# Mutating a nanobody against a gamma-glutamylcyclotransferase AIG2-like protein

The target is a gamma-glutamylcyclotransferase AIG2-like domain-containing protein from Pirellulaceae.

Target sequence, possibly a single domain: MAHEITPFFAYGTLKRGEEREKLWPARPLTVVTAFTQGRLYELGEYPGLVHGEDRIQGELWIFKHRDAANVLKALDEIEGYPRLYGREELPCETFDGQEISATTYLYADPDKLTDERRILPDENGVVVWKRQSIW

Starting nanobody, numbered sequentially along the chain: QVQLQESGGGLVQAGGSLRLSCKASGITLSDFVATWYRQAPGKERELVALIYGEIIILTVDSVKGRFTISRDNVQNTVYLEMNNLKPEDTAVYYCNAFDDDDDPEYWGQGTQVTVSS

Predicted starting complex, target first:
């Protein structure tokens, strides 16, 4: 059954090596690099994802179904759902071409999304957020 | 009695290939999430590949493009094809199957893979 595992797509501070990685409330089965379509903005200390056609690199955090409700509850609090971020299932793709839909938090405030803040694709057409460079 | 029996391990030179098998008895493996884990000396056990149904197939970043998980429902067996093996792939590989949250979850006894330079 598709309900034996529950994936979440992380593109910002919850990623491995980023500031909020420790806030996941359960240990995942695994974390893999994955991509979704969207448009990503730098908001200073965190990014905002909205719908779009850019190739956004992030991570699929895969949990056993038993952890799904606890993870969702914790992420809703972390992301300020629904006021700061909404959420929906987005199609994601792994490096191996596996497609899997994952719960993804989408930024709710369009007024902060200026062209200056848009994170542009690299030479391979991939958009990825990392903590803002000081320089 | 549920058993998961791994086979196919051994010693192989870097760049080589192995195919691991995990044959299940006492359960119908296609009803489960089947996974391969590995544990290298002094390290925690880590998932390397997962298959669930005909739709979900995942491999971890460290084995991307080199390992492929698959299943044969007639033989009730899951496979891990390992290509372009590296010394860091040296580990005991375990087959695992789970259905609901904690219960039931089953483990094989493991098969050693040793990759020499």
């Amino acid at each position: 059954m598709a309900h034996e595992i529950t994936p979440f797509f992380a593109y910002g501070t919850l990623k491995r090596g980023e500031e909020r990685e420790k806030l996941w409330p359960a240990r995942p089965l695994t974390v893999v690099t994955a991509f979704t379509q969207g448009r990503l903005y730098e908001l200073g200390e965190y990014p905002g994802l909205v719908h779009g056609e850019d190739r956004i690199q992030g991570e699929l955090w895969i949990f056993k179904h038993r952890d799904a409700a606890n993870v969702l509850k914790a992420l809703d609090e972390i992301e300020g759902y629904p006021r700061l971020y909404g959420r929906e299932e987005l199609p994601c793709e792994t490096f191996d071409g596996q497609e899997i839909s994952a719960t993804t938090y989408l930024y709710a405030d369009p007024d902060k999304l200026t062209d200056e803040r848009r994170i542009l694709p690299d030479e391979n057409g991939v958009v990825v957020w990392k903590r803002q460079s000081i320089w | 009695q549920v058993q998961l029996q791994e086979s196919g391990g051994g010693l192989v030179q870097a760049g080589g290939s192995l195919r691991l098998s995990c044959k299940a008895s006492g359960i119908t493996l296609s009803d489960f999430v089947a996974t391969w884990y590995r544990q290298a000396p002094g390290k925690e056990r880590e998932l390397v590949a997962l298959i669930y149904g005909e739709i979900i197939i995942l491999t971890v970043d460290s084995v991307k493009g080199r390992f492929t998980i698959s299943r044969d429902n007639v033989q009730n067996t899951v496979y891990l094809e390992m290509n372009n093996l590296k010394p860091e792939d040296t580990a005991v590989y375990y087959c695992n199957a789970f259905d609901d949250d904690d219960d039931p979850e089953y483990w094989g006894q493991g098969t050693q893979v040793t990759v020499s330079s």

All structures and binding effects here are computed estimates that experiments would have to confirm.

## Round 1: Leu58 to Met, Phe98 to Arg

Problem: With the starting nanobody as parent, is mutating its Leu58 to Met and Phe98 to Arg neutral for binding?

Solution: No, it is predicted to be highly detrimental, and the parent stays. Leu58 in CDR2 rests against target Ile62 and Gln98, while Phe98 in CDR3 lies on target Leu29 and Lys64. The mutant cannot be placed reliably on the target. Arginine may be a poor fit because it trades a nonpolar ring for a positive charge near a lysine, though methionine could share the blame.

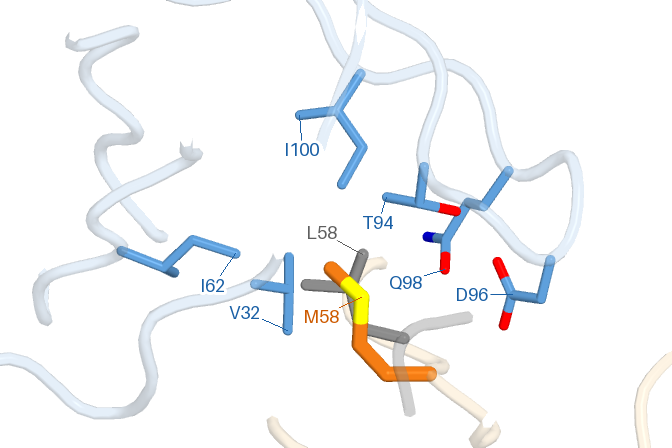
Leu58 to Met near target Val32, Ile62, Gln98 and Ile100, with the old side chain gray, the new one orange and target residues blue. In every panel, a dashed line is a polar contact in that particular model; only those that persist from model to model count as bonds in the text.

## Round 2: Tyr52 to Lys, Ile56 to Leu, Asp102 to Arg

Problem: If the parent acquires Tyr52 to Lys, Ile56 to Leu and Asp102 to Arg, which direction would binding move?

Solution: Probably nowhere; the prediction stays flat and the parent is kept. In CDR2, Lys52 still touches target Glu4 but loses the tyrosine's hydrogen bonds to the backbone of Met1 and Ala2. Leu56 covers target Ile5 and Ile100, as isoleucine does. In CDR3, Arg102 gives up a salt bridge to target Arg66 and only grazes it. Either these polar contacts matter little or the effects cancel.

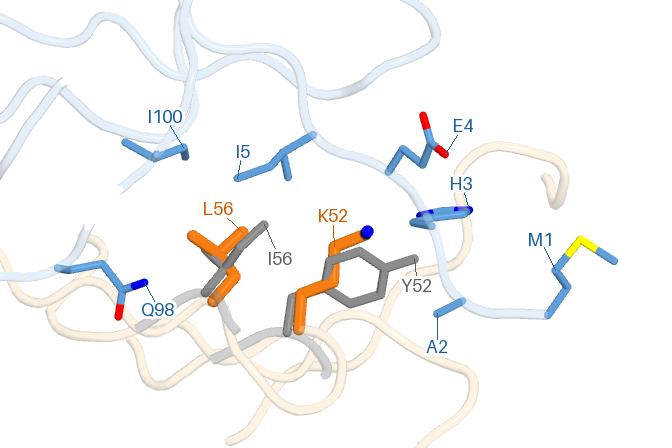
Tyr52 to Lys and Ile56 to Leu, with target Met1 through Ile5, Gln98 and Ile100.

## Round 3: Val33 to Ile, Ile56 to Val

Problem: What happens to binding if we go with Val33 to Ile and Ile56 to Val?

Solution: Predicted binding gets much weaker, so neither is kept. Ile33 in CDR1 adds target Ile5 to valine's contact with Glu4. The shorter Val56, however, leaves target Ile5 and Ile100 and merely brushes Gln98. Binder Ile57 also loses its backbone hydrogen bond to that glutamine. Position 56 may need enough reach to meet the target's isoleucines.

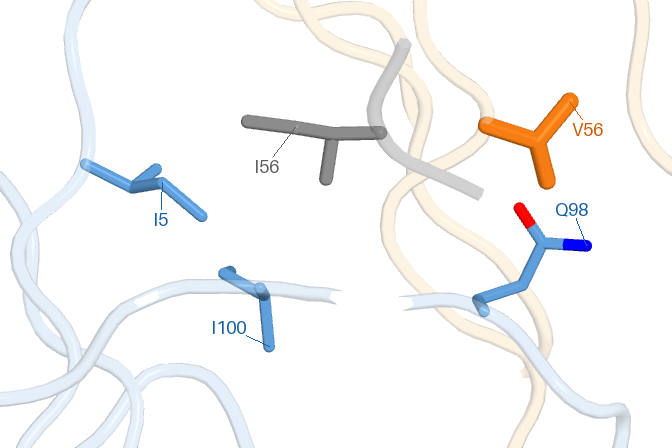
Ile56 to Val beside target Ile5, Gln98 and Ile100.

## Round 4: Ile56 to Leu, Leu58 to Ile, Asp99 to Ser

Problem: Do Ile56 to Leu, Leu58 to Ile and Asp99 to Ser add up to a neutral change?

Solution: No, the combination is predicted to be beneficial, and it becomes the parent. Leu56 keeps target Ile5 and exchanges Ile100 for Gln98. Ile58 holds target Ile62 but releases Gln98. In CDR3, Asp99 puts a negative charge near target Glu4, whereas the uncharged serine hardly touches it. Relief of that repulsion is a plausible explanation, although the CDR2 repacking may contribute too.

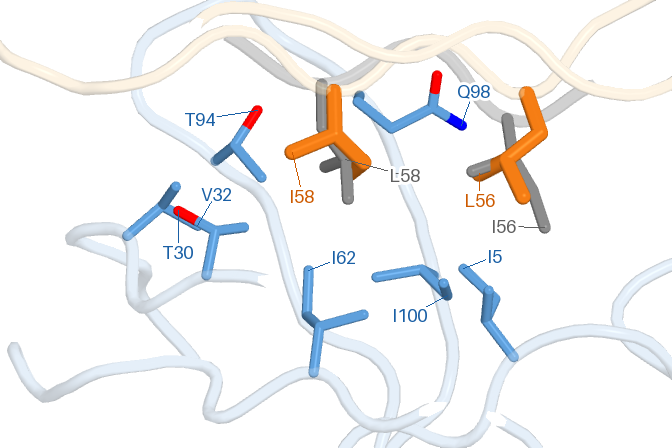
Ile56 to Leu and Leu58 to Ile among target Ile5, Val32, Ile62, Gln98 and Ile100.

## Round 5: Tyr52 to Leu, Ile58 to Val

Problem: Suppose the parent takes on Tyr52 to Leu and Ile58 to Val. Which way would binding move?

Solution: Downward, according to the prediction, and the parent stands. Position 52 shifts from target Glu4 to Ala2 and Ile5, while Val58 touches target Val32 as well as Ile62. The losses elsewhere may matter more: binder Leu56 leaves target Gln98, and binder Asp100 loses both a backbone hydrogen bond to target Glu4 and contact with His65.

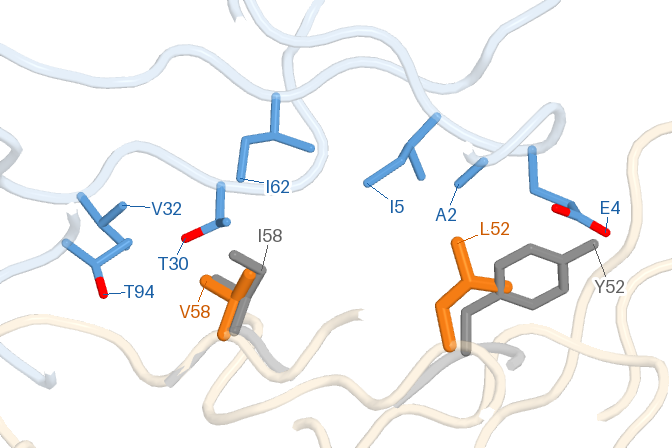
Ile58 to Val and Tyr52 to Leu, with target Ala2, Glu4, Ile5, Val32 and Ile62.

## Round 6: Thr59 to Glu, Phe98 to Ala

Problem: What becomes of binding with Thr59 to Glu and Phe98 to Ala?

Solution: It is predicted to weaken sharply, and both are discarded. No dependable binding arrangement emerges. Alanine removes the ring that covers target Leu29 and Lys64. Thr59 in CDR2 only skims target Val32 and Asp96, but a glutamate here could bring like charges together. Either mutation could be responsible, though this outcome and round 1 both fit a need for the ring.

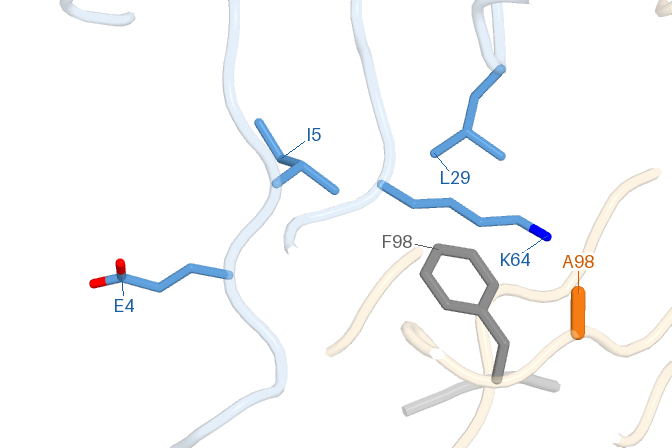
Phe98 to Ala facing target Glu4, Ile5, Leu29 and Lys64.

## Round 7: Tyr52 to Lys, Phe98 to Trp

Problem: Is Tyr52 to Lys with Phe98 to Trp neutral as far as binding goes?

Solution: No, it is computed to be beneficial, and this pair joins the parent. Lys52 keeps tyrosine's contact with target Glu4 and adds a salt bridge to it. The larger Trp98 retains target Leu29 and Lys64 and extends to Glu4 and Ile5. Together these gains appear to outweigh the loss of binder Leu56's contact with target Gln98 and binder Asp100's backbone hydrogen bond to Glu4.

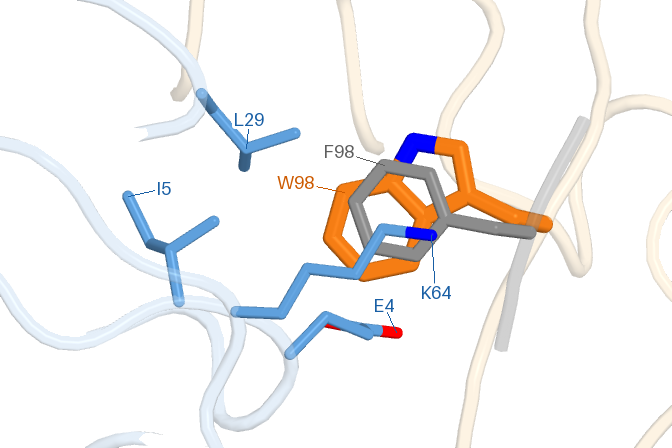
Phe98 to Trp with target Glu4, Ile5, Leu29 and Lys64.

## Round 8: Ile58 to Tyr, Asp100 to Ser

Problem: Were the parent to acquire Ile58 to Tyr and Asp100 to Ser, where would binding go?

Solution: Steeply downward, most likely; the parent is retained. The mutant has no convincing modelled position on the target. In the parent, Ile58 sits against target Ile62, whereas Asp100 in CDR3 scarcely meets target His3 and Glu4. A bulky tyrosine crowding the site at Ile62 is the simpler guess, but serine might also alter the CDR3 loop.

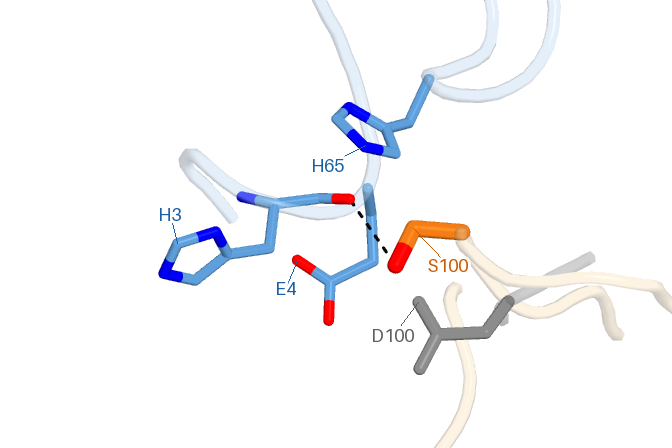
Asp100 to Ser near target His3, Glu4 and His65.

## Round 9: Glu54 to Asp, Ile55 to Gly

Problem: What happens to binding if we choose Glu54 to Asp and Ile55 to Gly?

Solution: It improves in the prediction, giving a new parent. CDR2 position 54 has no lasting target contact either way. Gly55 gives up isoleucine's packing on target Met1 and its backbone hydrogen bond to Gln98, which it now just grazes.

The neighbors rearrange. Binder Lys52 shifts its packing from target Glu4 to Ile5, Leu56 moves from Ile5 to Ile100, and Ile57 gains packing on Gln98. Aspartate and glycine both suit tight turns, so the pair may let CDR2 settle more comfortably.

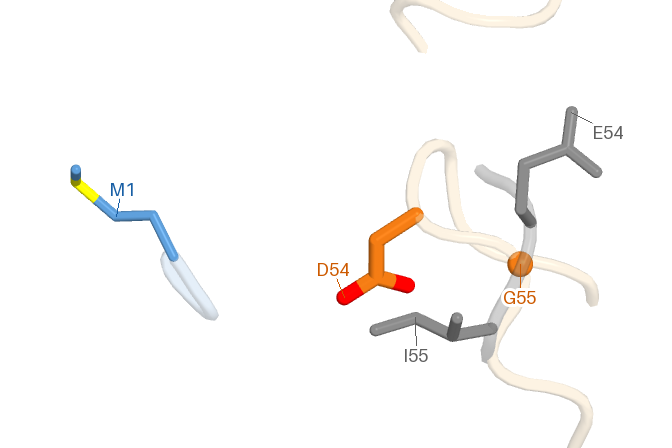
Ile55 to Gly and Glu54 to Asp, shown with target Met1.

## Round 10: Ser99 to Asn, Asp101 to Gly

Problem: Are Ser99 to Asn and Asp101 to Gly neutral together?

Solution: Yes, they are predicted to be neutral, and the parent stays. Asn99, like serine, is uncharged and only brushes target Glu4. Gly101 loses aspartate's contact with target Arg66, while binder Asp100 gains packing on Glu4 and a hydrogen bond to its backbone. This part of CDR3 seems able to trade one contact for another.

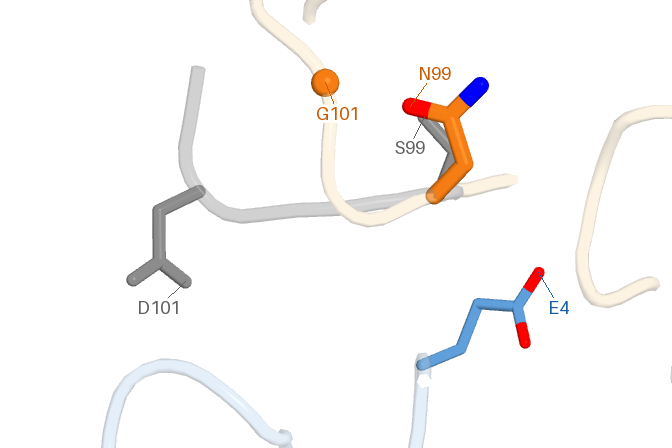
Asp101 to Gly and Ser99 to Asn near target Glu4, with the old binder laid onto the new pose.

## Round 11: Val33 to Ile, Trp98 to Asp, Glu105 to Ser

Problem: Imagine the parent with Val33 to Ile, Trp98 to Asp and Glu105 to Ser. Which direction would binding move?

Solution: Downward, as modelled, so none is kept. Ile33 contacts target His3 instead of Glu4. Asp98 forms a salt bridge with target Lys64, but Ser105 in CDR3 loses glutamate's bridge to the same lysine. The charge pair thus changes hands while tryptophan's broad packing disappears, which probably accounts for some of the decline.

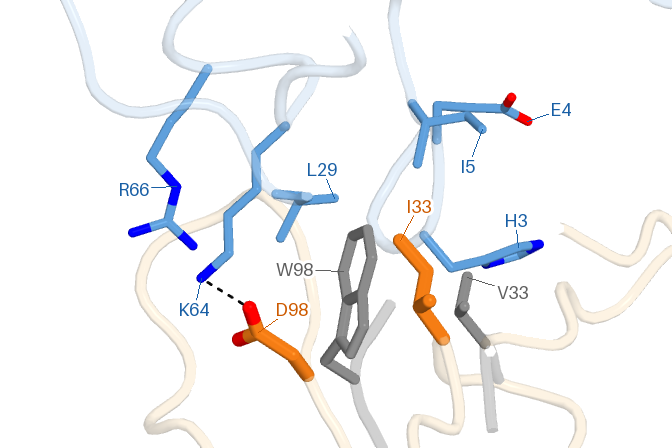
Trp98 to Asp and Val33 to Ile, with target His3, Glu4, Ile5, Leu29 and Lys64.

## Round 12: Val33 to Ala, Ile57 to Val, Thr59 to Ser

Problem: What do Val33 to Ala, Ile57 to Val and Thr59 to Ser do to binding?

Solution: Predicted binding gets weaker, and the parent is unchanged. Ala33 still meets target Glu4. Val57 keeps the backbone hydrogen bond to target Gln98 but no longer packs against it. Ser59 remains peripheral, adding target Phe95 to its faint contacts with Val32 and Asp96, and binder Asp100 picks up target His3. Shrinking all three side chains may loosen the fit, but the contacts single out no cause.

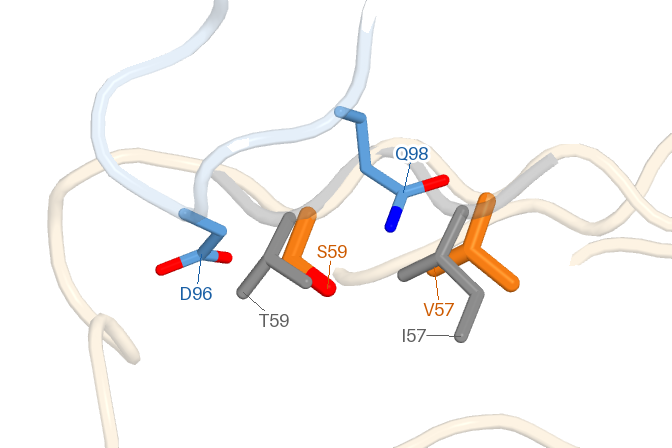
Ile57 to Val and Thr59 to Ser beside target Asp96 and Gln98.

## Round 13: Ile57 to Thr, Trp98 to Phe

Problem: Is Ile57 to Thr with Trp98 to Phe a neutral change?

Solution: Yes, the prediction is about even, so the parent remains. Thr57 preserves the backbone bond to target Gln98 and replaces packing with another hydrogen bond, a reasonable exchange beside an amide. Phe98 covers target Ile5, Leu29 and Lys64 but misses Glu4. Binder Lys52 also loses its salt bridge to Glu4, suggesting that this bridge is not essential.

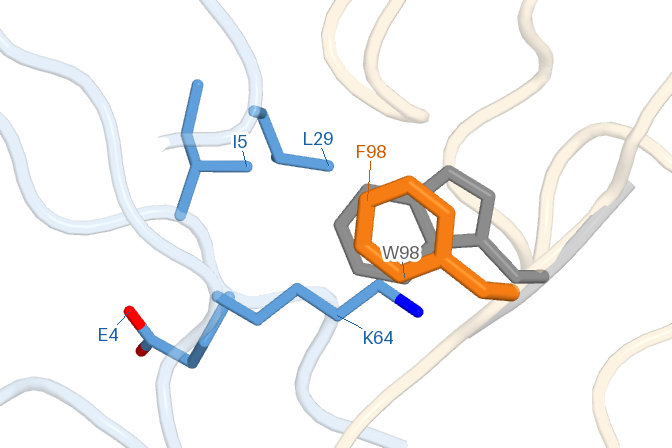
Trp98 to Phe against target Glu4, Ile5, Leu29 and Lys64.

## Round 14: Leu56 to Tyr, Ile58 to Val

Problem: If the parent gains Leu56 to Tyr and Ile58 to Val, which way would binding go?

Solution: Far downward, most likely, and neither is adopted. Tyr56 adds target Ile5 and Gln98 to leucine's contact with Ile100. Meanwhile, Val58 keeps target Ile62 but loses Val32, and binder Ile57 stops packing on Gln98. The ring may displace its neighbors, or valine may underfill its site. Touching more residues need not mean fitting better.

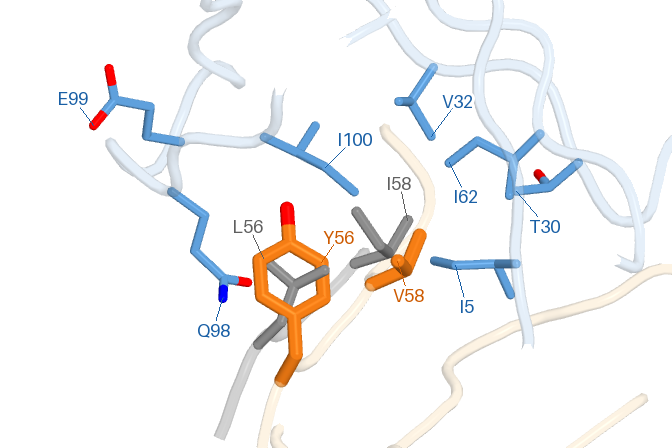
Leu56 to Tyr and Ile58 to Val among target Ile5, Val32, Ile62, Gln98 and Ile100.

## Round 15: Trp98 to Phe, Asp101 to Glu

Problem: What happens to binding if we go with Trp98 to Phe and Asp101 to Glu?

Solution: Nothing much is predicted to change, and the parent stays. Phe98 here matches tryptophan's contacts with target Glu4, Ile5, Leu29 and Lys64. Glu101 loses touch with target Arg66. Either aromatic ring appears adequate, and the arginine contact again looks dispensable.

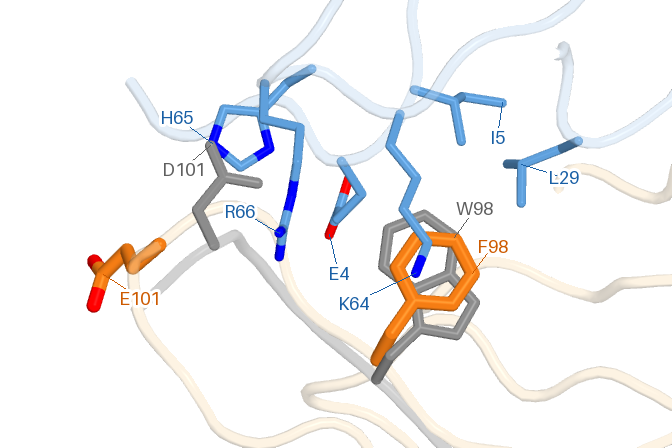
Trp98 to Phe and Asp101 to Glu, with target Glu4, Ile5, Leu29, Lys64 and Arg66.

## Round 16: Trp98 to Phe, Asp101 to Glu, Pro104 to Leu

Problem: Is the combination of Trp98 to Phe, Asp101 to Glu and Pro104 to Leu neutral?

Solution: Yes, it is computed to be roughly neutral, and the parent is kept. CDR3 position 104 has no persistent target contact with either side chain. Phe98 holds only target Leu29 and Lys64. Glu101 moves from target Arg66 to Ala2 and makes a backbone hydrogen bond to Glu4, despite their like charges. Binder Asp100 gains hydrogen bonds with target Glu4 and Arg66, while Lys52 loses its salt bridge. These exchanges seem to balance.

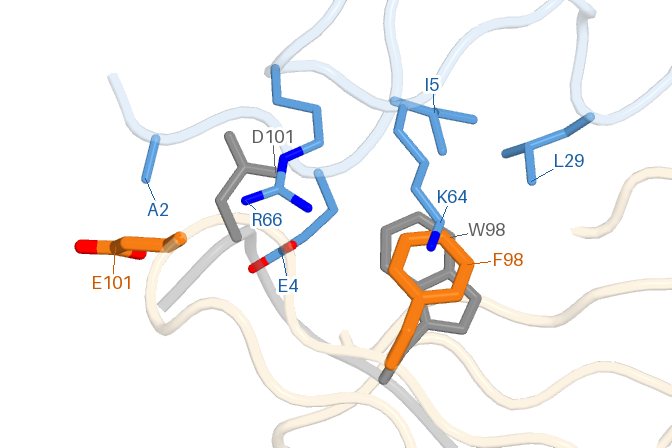
Trp98 to Phe and Asp101 to Glu, with target Ala2, Glu4, Ile5, Leu29, Lys64 and Arg66.

## What this target wants from a binder

The best design comes from round 9, carrying Lys52, Asp54, Gly55, Leu56, Ile58, Trp98 and Ser99. It is predicted to bind far better than the start, with a confidently modelled interface.

Final sequence: QVQLQESGGGLVQAGGSLRLSCKASGITLSDFVATWYRQAPGKERELVALIKGDGLIITVDSVKGRFTISRDNVQNTVYLEMNNLKPEDTAVYYCNAWSDDDDPEYWGQGTQVTVSS

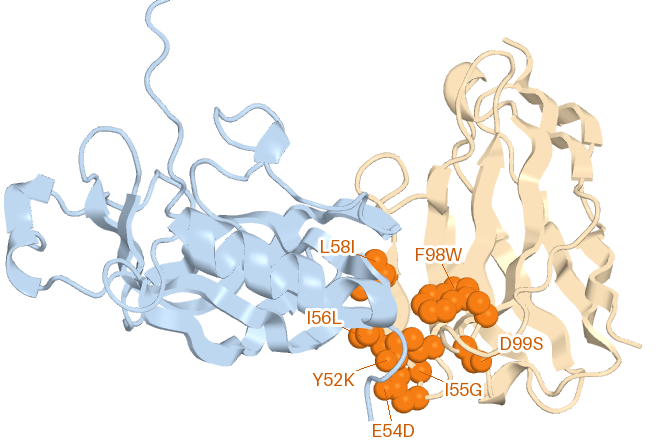
The whole final complex, with the target pale blue, the binder pale orange and side chains that differ from the start as orange spheres.

The predictions favor nonpolar packing on the target's strands: tryptophan or phenylalanine at binder position 98, over target Leu29 and Lys64, and leucine or isoleucine at 56 and 58, against target Ile100, Val32 and Ile62. Between them, isoleucine or threonine at 57 bonds through its backbone to target Gln98. They also favor Asp54 with Gly55 and, near target Glu4, Val33, Lys52 and an uncharged residue at 99.

The binder's framework supplies further contacts, untested by mutation. Leu47 lies on target Leu29 and Thr30, Asp61 pairs with target Arg16 and hydrogen-bonds to Thr33, and binder Lys64 rests on target Phe95. In CDR3, Glu105 pairs with target Lys64, while contacts with target Arg66 appear optional.

The predictions disfavor designs with a small or charged residue at binder position 98, valine or tyrosine at 56, or valine, methionine or tyrosine at 58. Because every round combines mutations, these preferences are inferences from patterns rather than isolated effects.